A methionine sits midway along a helical face of the target, a phage protein, with glutamines to one side, greasy residues to the other and a strand edge nearby. All structures and outcomes described here are computed, and none comes from an experiment.

Target sequence: MEKITEYYLVEVDKRGEESCLMQNYSNSFVRGASPNTAYKFKEEEQVKQVCAMQNMLAGIFKNGAKTYYVKQDITRNSFDEKGEPYKKDREDESDSLEV

Starting minibinder, 81 residues: GLPKIFIFSHTVKGLAITVTIVFPEGSTELKLQKIEIRNLSDDPAKKARLDRDKKEFDKKLKKAKTLKEQMQALKDFVDSQ

Backbone model:
């Protein structure tokens, strides 16, 4: 079992429409993403600061937008072709594969 | 890996404003890298006022020691336009 924690940003525009933020090839944050394609932060302290910056800029530009962030917890379970838990041949790992 | 630079662009009051922020490598502290302001108007009177206002903004930005102070300088500049 693999557990991953990631964070992403959601911008709510002045009309109340939500869009996740992604990063384009020029490193600009843009709307139009789904949760799947949103830029992922690995550390909450980082996404918090970018979220606060987004809201600060929204206030400065008076664009009516608000930004919040989402904590996403992902659990990944691996299986073989028979639908049984995928097992690695490691001397110290047999108990870690029991879920 | 992916760059830790984030760029925010917005048009307001005839200005294109781009804010670039960064997490330095190994840091969780966000820092301002640069603010770029481009005049979208051809009005000569606005150009003269903007040149003065940008000089004042640049002075305030250089004196600012925190991200919050830097953003306040930007707010003051935008509000004055």
């Amino acid at each position: 079992m693999e557990k991953i924690t990631e964070y992403y940003l959601v911008e709510v525009d002045k009309r109340g429409e939500e869009s996740c933020l992604m990063q384009n090839y020029s490193n600009s944050f843009v709307r139009g993403a789904s949760p799947n394609t949103a830029y992922k932060f690995k550390e909450e302290e980082q996404v918090k600061q970018v979220c606060a910056m987004q809201n600060m800029l929204a206030g400065i530009f008076k664009n009516g937008a608000k930004t919040y962030y989402v904590k996403q917890d992902i659990t990944r379970n691996s299986f073989d072709e028979k639908g049984e838990p995928y097992k690695k041949d490691r001397e110290d790992e047999s108990d870690s594969l029991e879920v | 890996g992916l760059p830790k630079i984030f760029i925010f662009s917005h048009t307001v009051k005839g200005l294109a404003i781009t804010v670039t922020i960064v997490f330095p490598e190994g840091s969780t502290e966000l820092k301002l890298q640069k603010i770029e302001i481009r005049n979208l108007s051809d009005d000569p009177a606005k150009k003269a006022r903007l040149d003065r206002d940008k000089k004042e903004f640049d002075k305030k930005l250089k004196k600012a020691k925190t991200l919050k102070e830097q953003m306040q300088a930007l707010k003051d500049f935008v509000d004055s336009q």

Round 1 examines I5S, F6V and F23N in the binder's strands. Ile5 bonds through its backbone to target Gln23, Phe6 lies against a target patch including Phe29, Tyr39 and Phe41, and Phe23 covers target Gln46, Gln49 and Val50. Predicted binding is greatly diminished. Ser5 loses contact, Val6 keeps only Phe29 and Asn23 grazes Gln46, suggesting that small side chains cannot replace the rings.

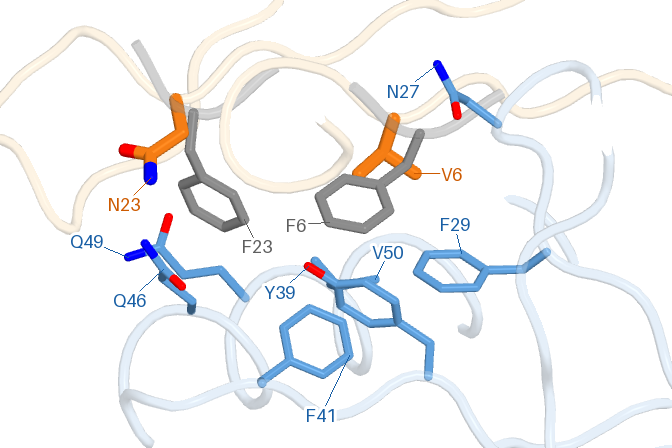
F6V and F23N near target Phe29, Phe41 and Gln46, with old side chains gray, new ones orange and target residues blue. Only one of the repeated predictions is pictured each time, with dashes for its possible hydrogen bonds; the description keeps to bonds found in a majority of the models.

Round 2 makes M71W and V78L in the binder's second helix, where Met71 touches target Met53 and Met56, and Val78 touches target Ile60. Modelled binding strength persists. Trp71 adds target Leu57 and Leu78 shifts to target Phe61, but contacts lost elsewhere may offset this. Neutral changes, like harmful ones, are not carried forward.

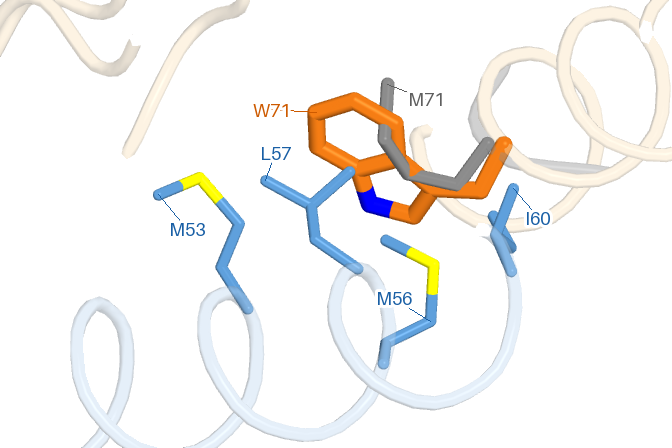
M71W with target Met53, Met56 and Leu57.

Round 3 pairs P3W, at a loop position without steady contact, with I7D, where the binder's backbone pairs with target Asn27 and Phe29. Predicted affinity holds. Trp3 finds no partner, while Asp7 keeps the bond to Phe29, which may preserve enough strand pairing.

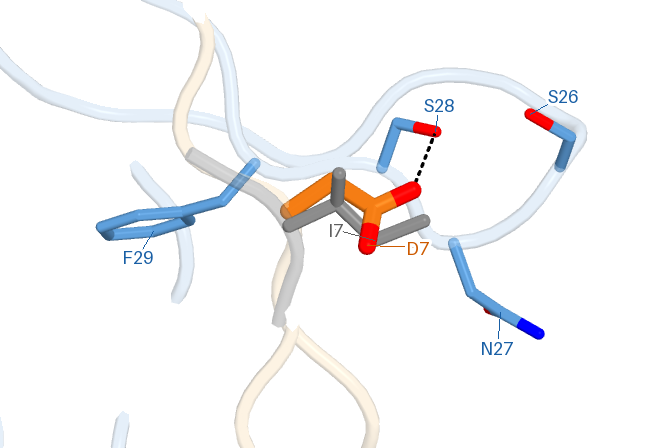
I7D with target Asn27, Ser28 and Phe29.

Round 4 introduces T28S, where a loop backbone bonds to target Gln49, and M71Q, over target Met53 and Met56. They produce no net change in computed binding. Ser28 adds a hydrogen bond to target Glu43 while Gln71 leaves Met53, possibly an even trade.

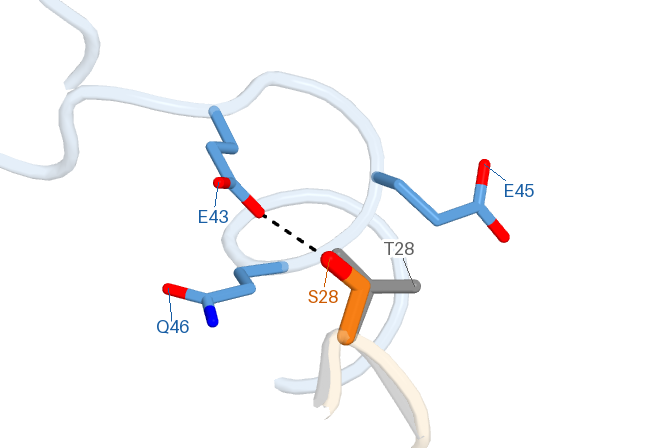
T28S with target Glu43, Glu45 and Gln46.

Round 5 makes P3F and T28K, revisiting the unengaged proline and the threonine bonded to target Gln49. The predicted outcome is no change. Phe3 makes no lasting contact, and Lys28 keeps the backbone bond, which apparently tolerates different side chains.

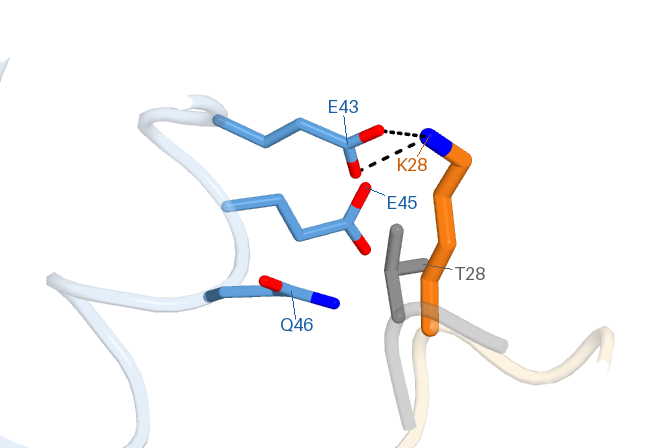
T28K with target Glu43, Glu45 and Gln46.

Round 6 examines I7K and I21L, whose isoleucines lie along the target's strand edge and against its Met53, respectively. Predicted binding is enhanced, and this becomes the running best. Lys7 keeps the backbone bond to target Asn27, Leu21 stays on Met53, and binder Lys4, Ile5 and Leu30 gain contacts. The binder may seat better overall, though neither change can be credited alone.

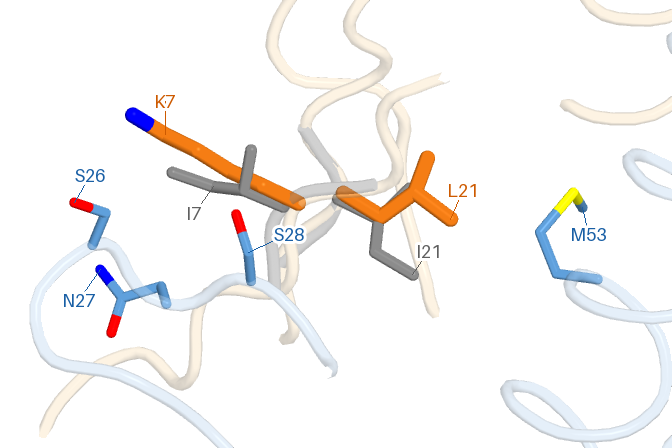
I7K and I21L with target Asn27, Ser28 and Met53.

Round 7 makes L30P and L67F. Binder Leu30, in a loop, touches target Val50 and bonds through its backbone to target Gln49, while Leu67, in the second helix, meets target Met53. Modelled binding strength shrinks. Phe67 still reaches Met53, but binder positions 27, 28 and 30 lose their backbone bonds to the target. Proline lacks an amide hydrogen and may distort this loop.

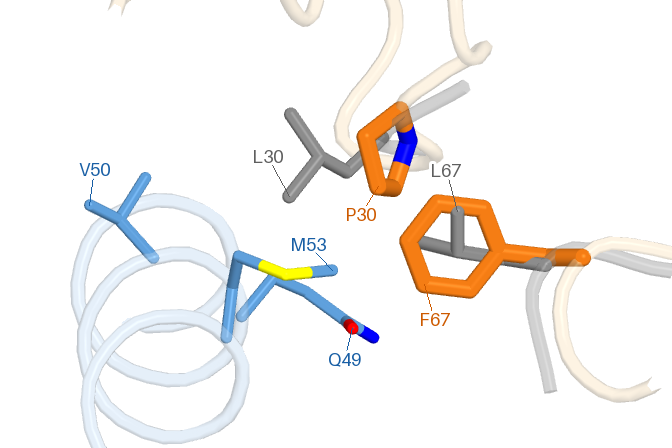
L30P and L67F with target Gln49, Val50 and Met53.

Round 8 combines F8M, E25A and K75A. Binder Phe8 touches target Phe29, Gln54 and Leu57, Glu25 has no steady partner, and Lys75 rests on target Ile60. Predicted affinity increases, and all three changes are kept. Met8 and Ala75 retain those partners, and binder Lys7 gains a backbone bond to Phe29. Flexible methionine may let the strands settle together, but its effect is not isolated.

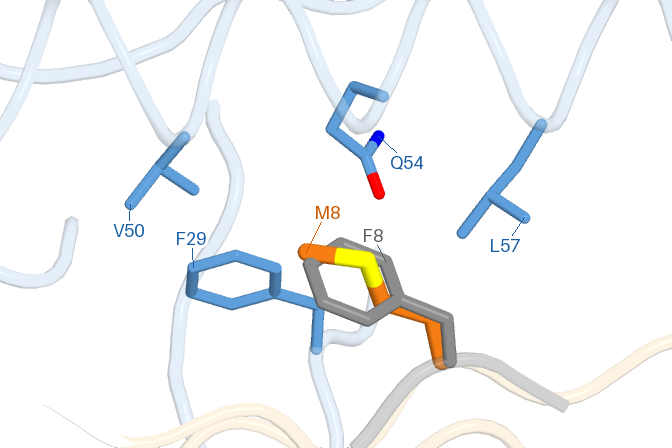
F8M with target Phe29, Gln54 and Leu57.

Round 9 introduces K7N, where the backbone pairs with target Asn27 and Phe29, and L67W, over target Met53. They produce a large loss in computed binding. Asn7 bonds to the backbone of target Ser26 but releases Phe29, and Trp67 spreads onto target Gln49 and Ala52. Binder Val19 leaves target Leu57, so the bulky ring may be wedging the surfaces apart.

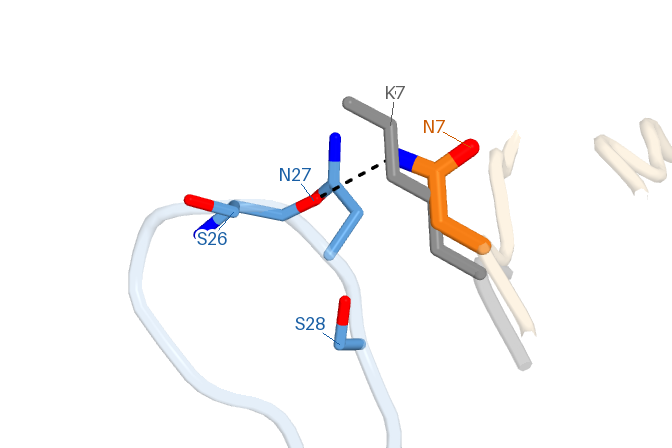
K7N with target Ser26, Asn27 and Ser28.

Round 10 makes K4W, replacing a lysine hydrogen-bonded to target Gln46, and again K7N at the strand edge. The predicted outcome is a decline. Trp4 reaches target Tyr39 and Phe41, and binder Phe6 loses Phe41, perhaps through competition. Asn7 keeps its strand pairing this time but, being common to both declines, may also contribute.

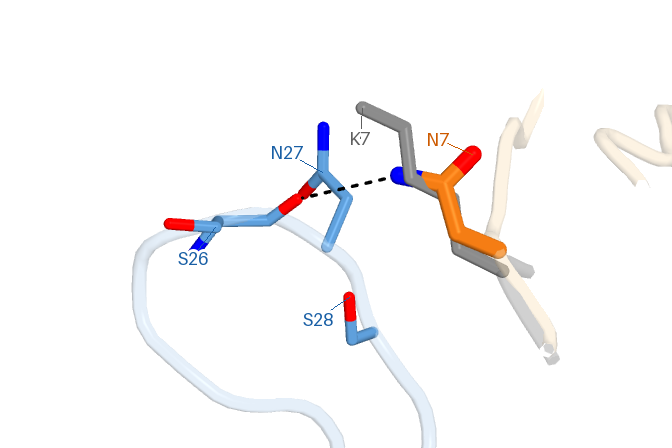
K7N beside target Ser26, Asn27 and Ser28.

Round 11 examines F23E and D79E. Binder Phe23 covers target Gln46, Gln49 and Val50, and Asp79 forms a salt bridge with target Lys62. Predicted binding is sharply diminished. The salt bridge survives, whereas Glu23 contacts only Gln46. Its new hydrogen bond there probably cannot repay the lost nonpolar cover.

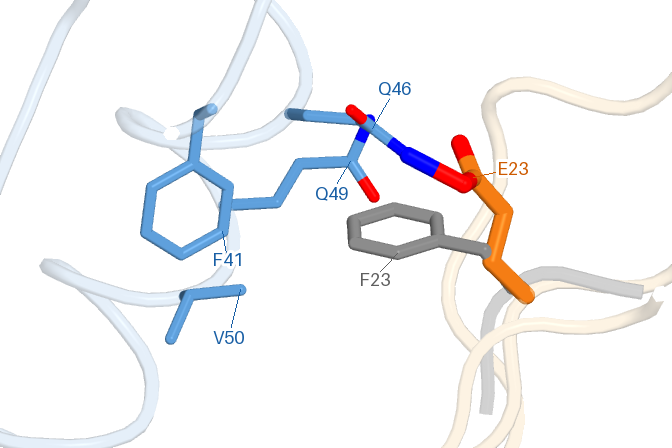
F23E with target Gln46, Gln49 and Val50.

Round 12 makes M8N, E29T and D79Y. Binder Met8 touches target Phe29, Gln54 and Leu57, Glu29 grazes target Gln49, and Asp79 pairs with target Lys62. Modelled binding strength persists. Asn8 leaves Phe29 but hydrogen-bonds to Gln54, Thr29 stays marginal, and Tyr79 lies on target Ile60 and Lys62 while bonding to the Gly59 backbone. Gains and losses plausibly cancel.

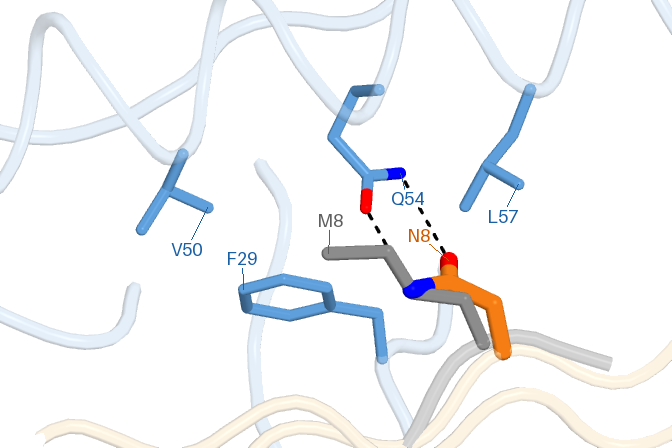
M8N with target Phe29, Gln54 and Leu57.

Round 13 places K4E, K7G and H10G in the binder's first strand. Lys4 bonds to target Gln46, Lys7 pairs with the strand edge, and His10 touches target Phe61 and Asn63. Predicted affinity holds. Glu4 bonds to target Tyr39, Gly10 only brushes Phe61, and Gly7 keeps the pairing, suggesting that the backbone matters most there.

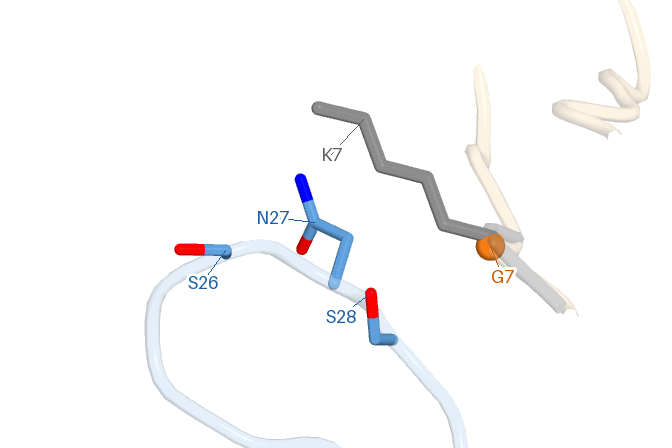
K7G with target Ser26, Asn27 and Ser28.

Round 14 introduces S9P, at a serine without steady contact, and H10G, removing the ring that meets target Phe61 and Asn63. They produce a gain in computed binding and join the running best. Both new residues merely skim the target, and binder Lys7 and Met8 lose target Phe29, so the contacts do not explain the gain.

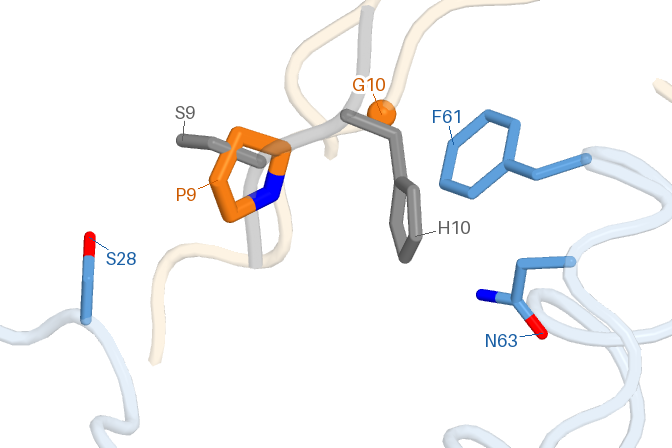
S9P and H10G with target Ser28, Phe61 and Asn63.

Round 15 makes I5Y, I17F and F23N. Binder Ile5 contacts target Gln23 and Asn27, Ile17 meets target Phe61, and Phe23 covers target Gln46 and Val50. The predicted outcome is a decline. Tyr5 and Phe17 keep the same partners, while Asn23 bonds to Gln46 but abandons Val50, again pointing to the missing ring.

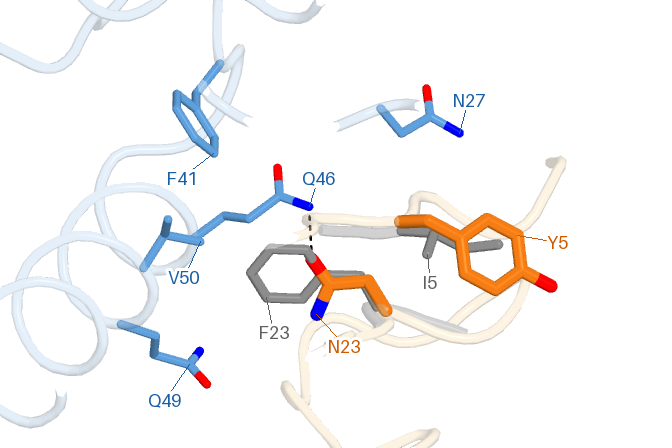
F23N and I5Y with target Asn27, Gln46 and Val50.

Round 16 examines M8E, at a methionine touching target Gln54 and Leu57, and L61F, at a position in the binder's first helix with no steady contact. Predicted binding is essentially unaffected. Glu8 keeps Leu57 and the new phenylalanine stays unengaged, consistent with position 8 being tolerant.

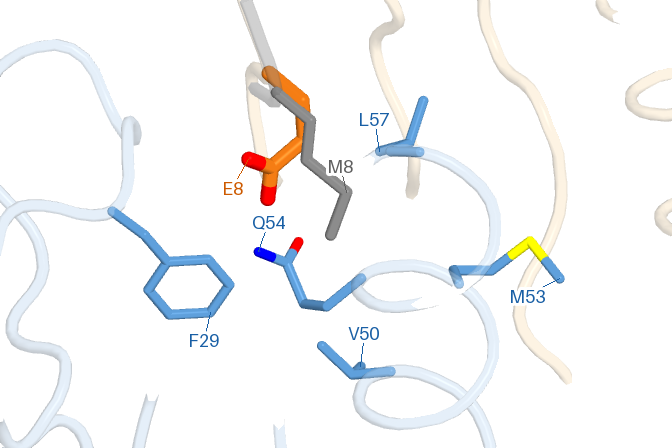
M8E with target Phe29, Gln54 and Leu57.

Round 17 makes G10Q, L67K and A75I. Binder Gly10 brushes target Phe61, Leu67 rests on target Met53, and Ala75 on target Ile60. Modelled binding strength shrinks. Gln10 engages target Phe61 and Asn63 and Ile75 keeps Ile60, but Lys67 scarcely reaches Met53. A charged side chain probably suits that greasy spot poorly.

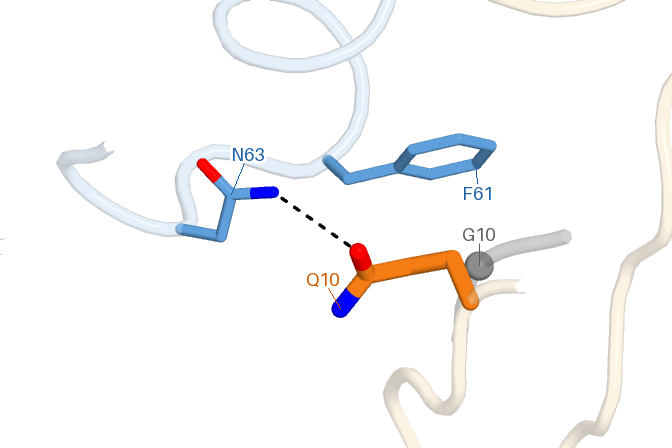
G10Q with target Phe61 and Asn63.

The best design overall is that of round 14, which carries I7K, F8M, S9P, H10G, I21L, E25A and K75A. Its predicted binding is far better than that of the start, and its interface is modelled with confidence.

Final sequence: GLPKIFKMPGTVKGLAITVTLVFPAGSTELKLQKIEIRNLSDDPAKKARLDRDKKEFDKKLKKAKTLKEQMQALADFVDSQ

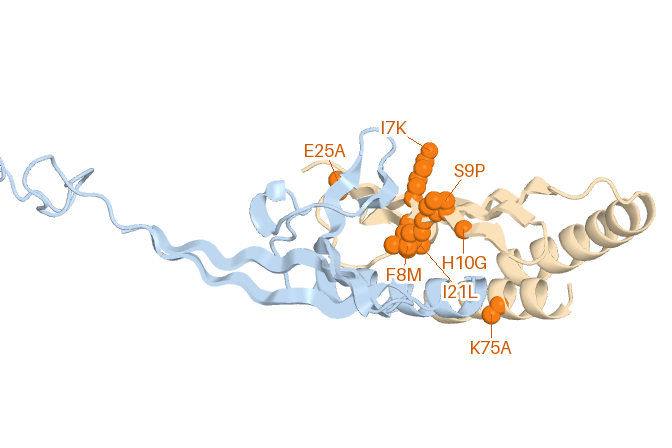
The final complex, with the target pale blue, the binder pale orange and side chains that differ from the start as orange spheres.

The predictions favor a binder that pairs a strand with the target's edge at Asn27 and covers the neighbouring helix with nonpolar side chains. They favor aromatic rings at binder position 6, against target Phe29, Tyr39, Phe41 and Val50, and at position 23, over target Gln46 and Val50. Binder Leu21, Leu67 and Met71 surround target Met53, while Met8 and Val19 cover target Leu57, Val12 and Ile17 meet target Phe61, and Leu74, Ala75 and Val78 enclose target Ile60. Binder loop positions 27, 28 and 30 supply backbone bonds to target Gln46 and Gln49. Lysine, methionine, proline and glycine are the favored set at binder positions 7 to 10, although 7 and 8 accept several alternatives.

The predictions disfavor polar residues at binder position 23, a small side chain at 6, asparagine at 7, proline at 30, and bulky rings or lysine at 67. Each appears only alongside other changes, so the repeated losses at 23 and 67 are the firmest warnings. Extra contacts alone do not reliably improve predicted binding.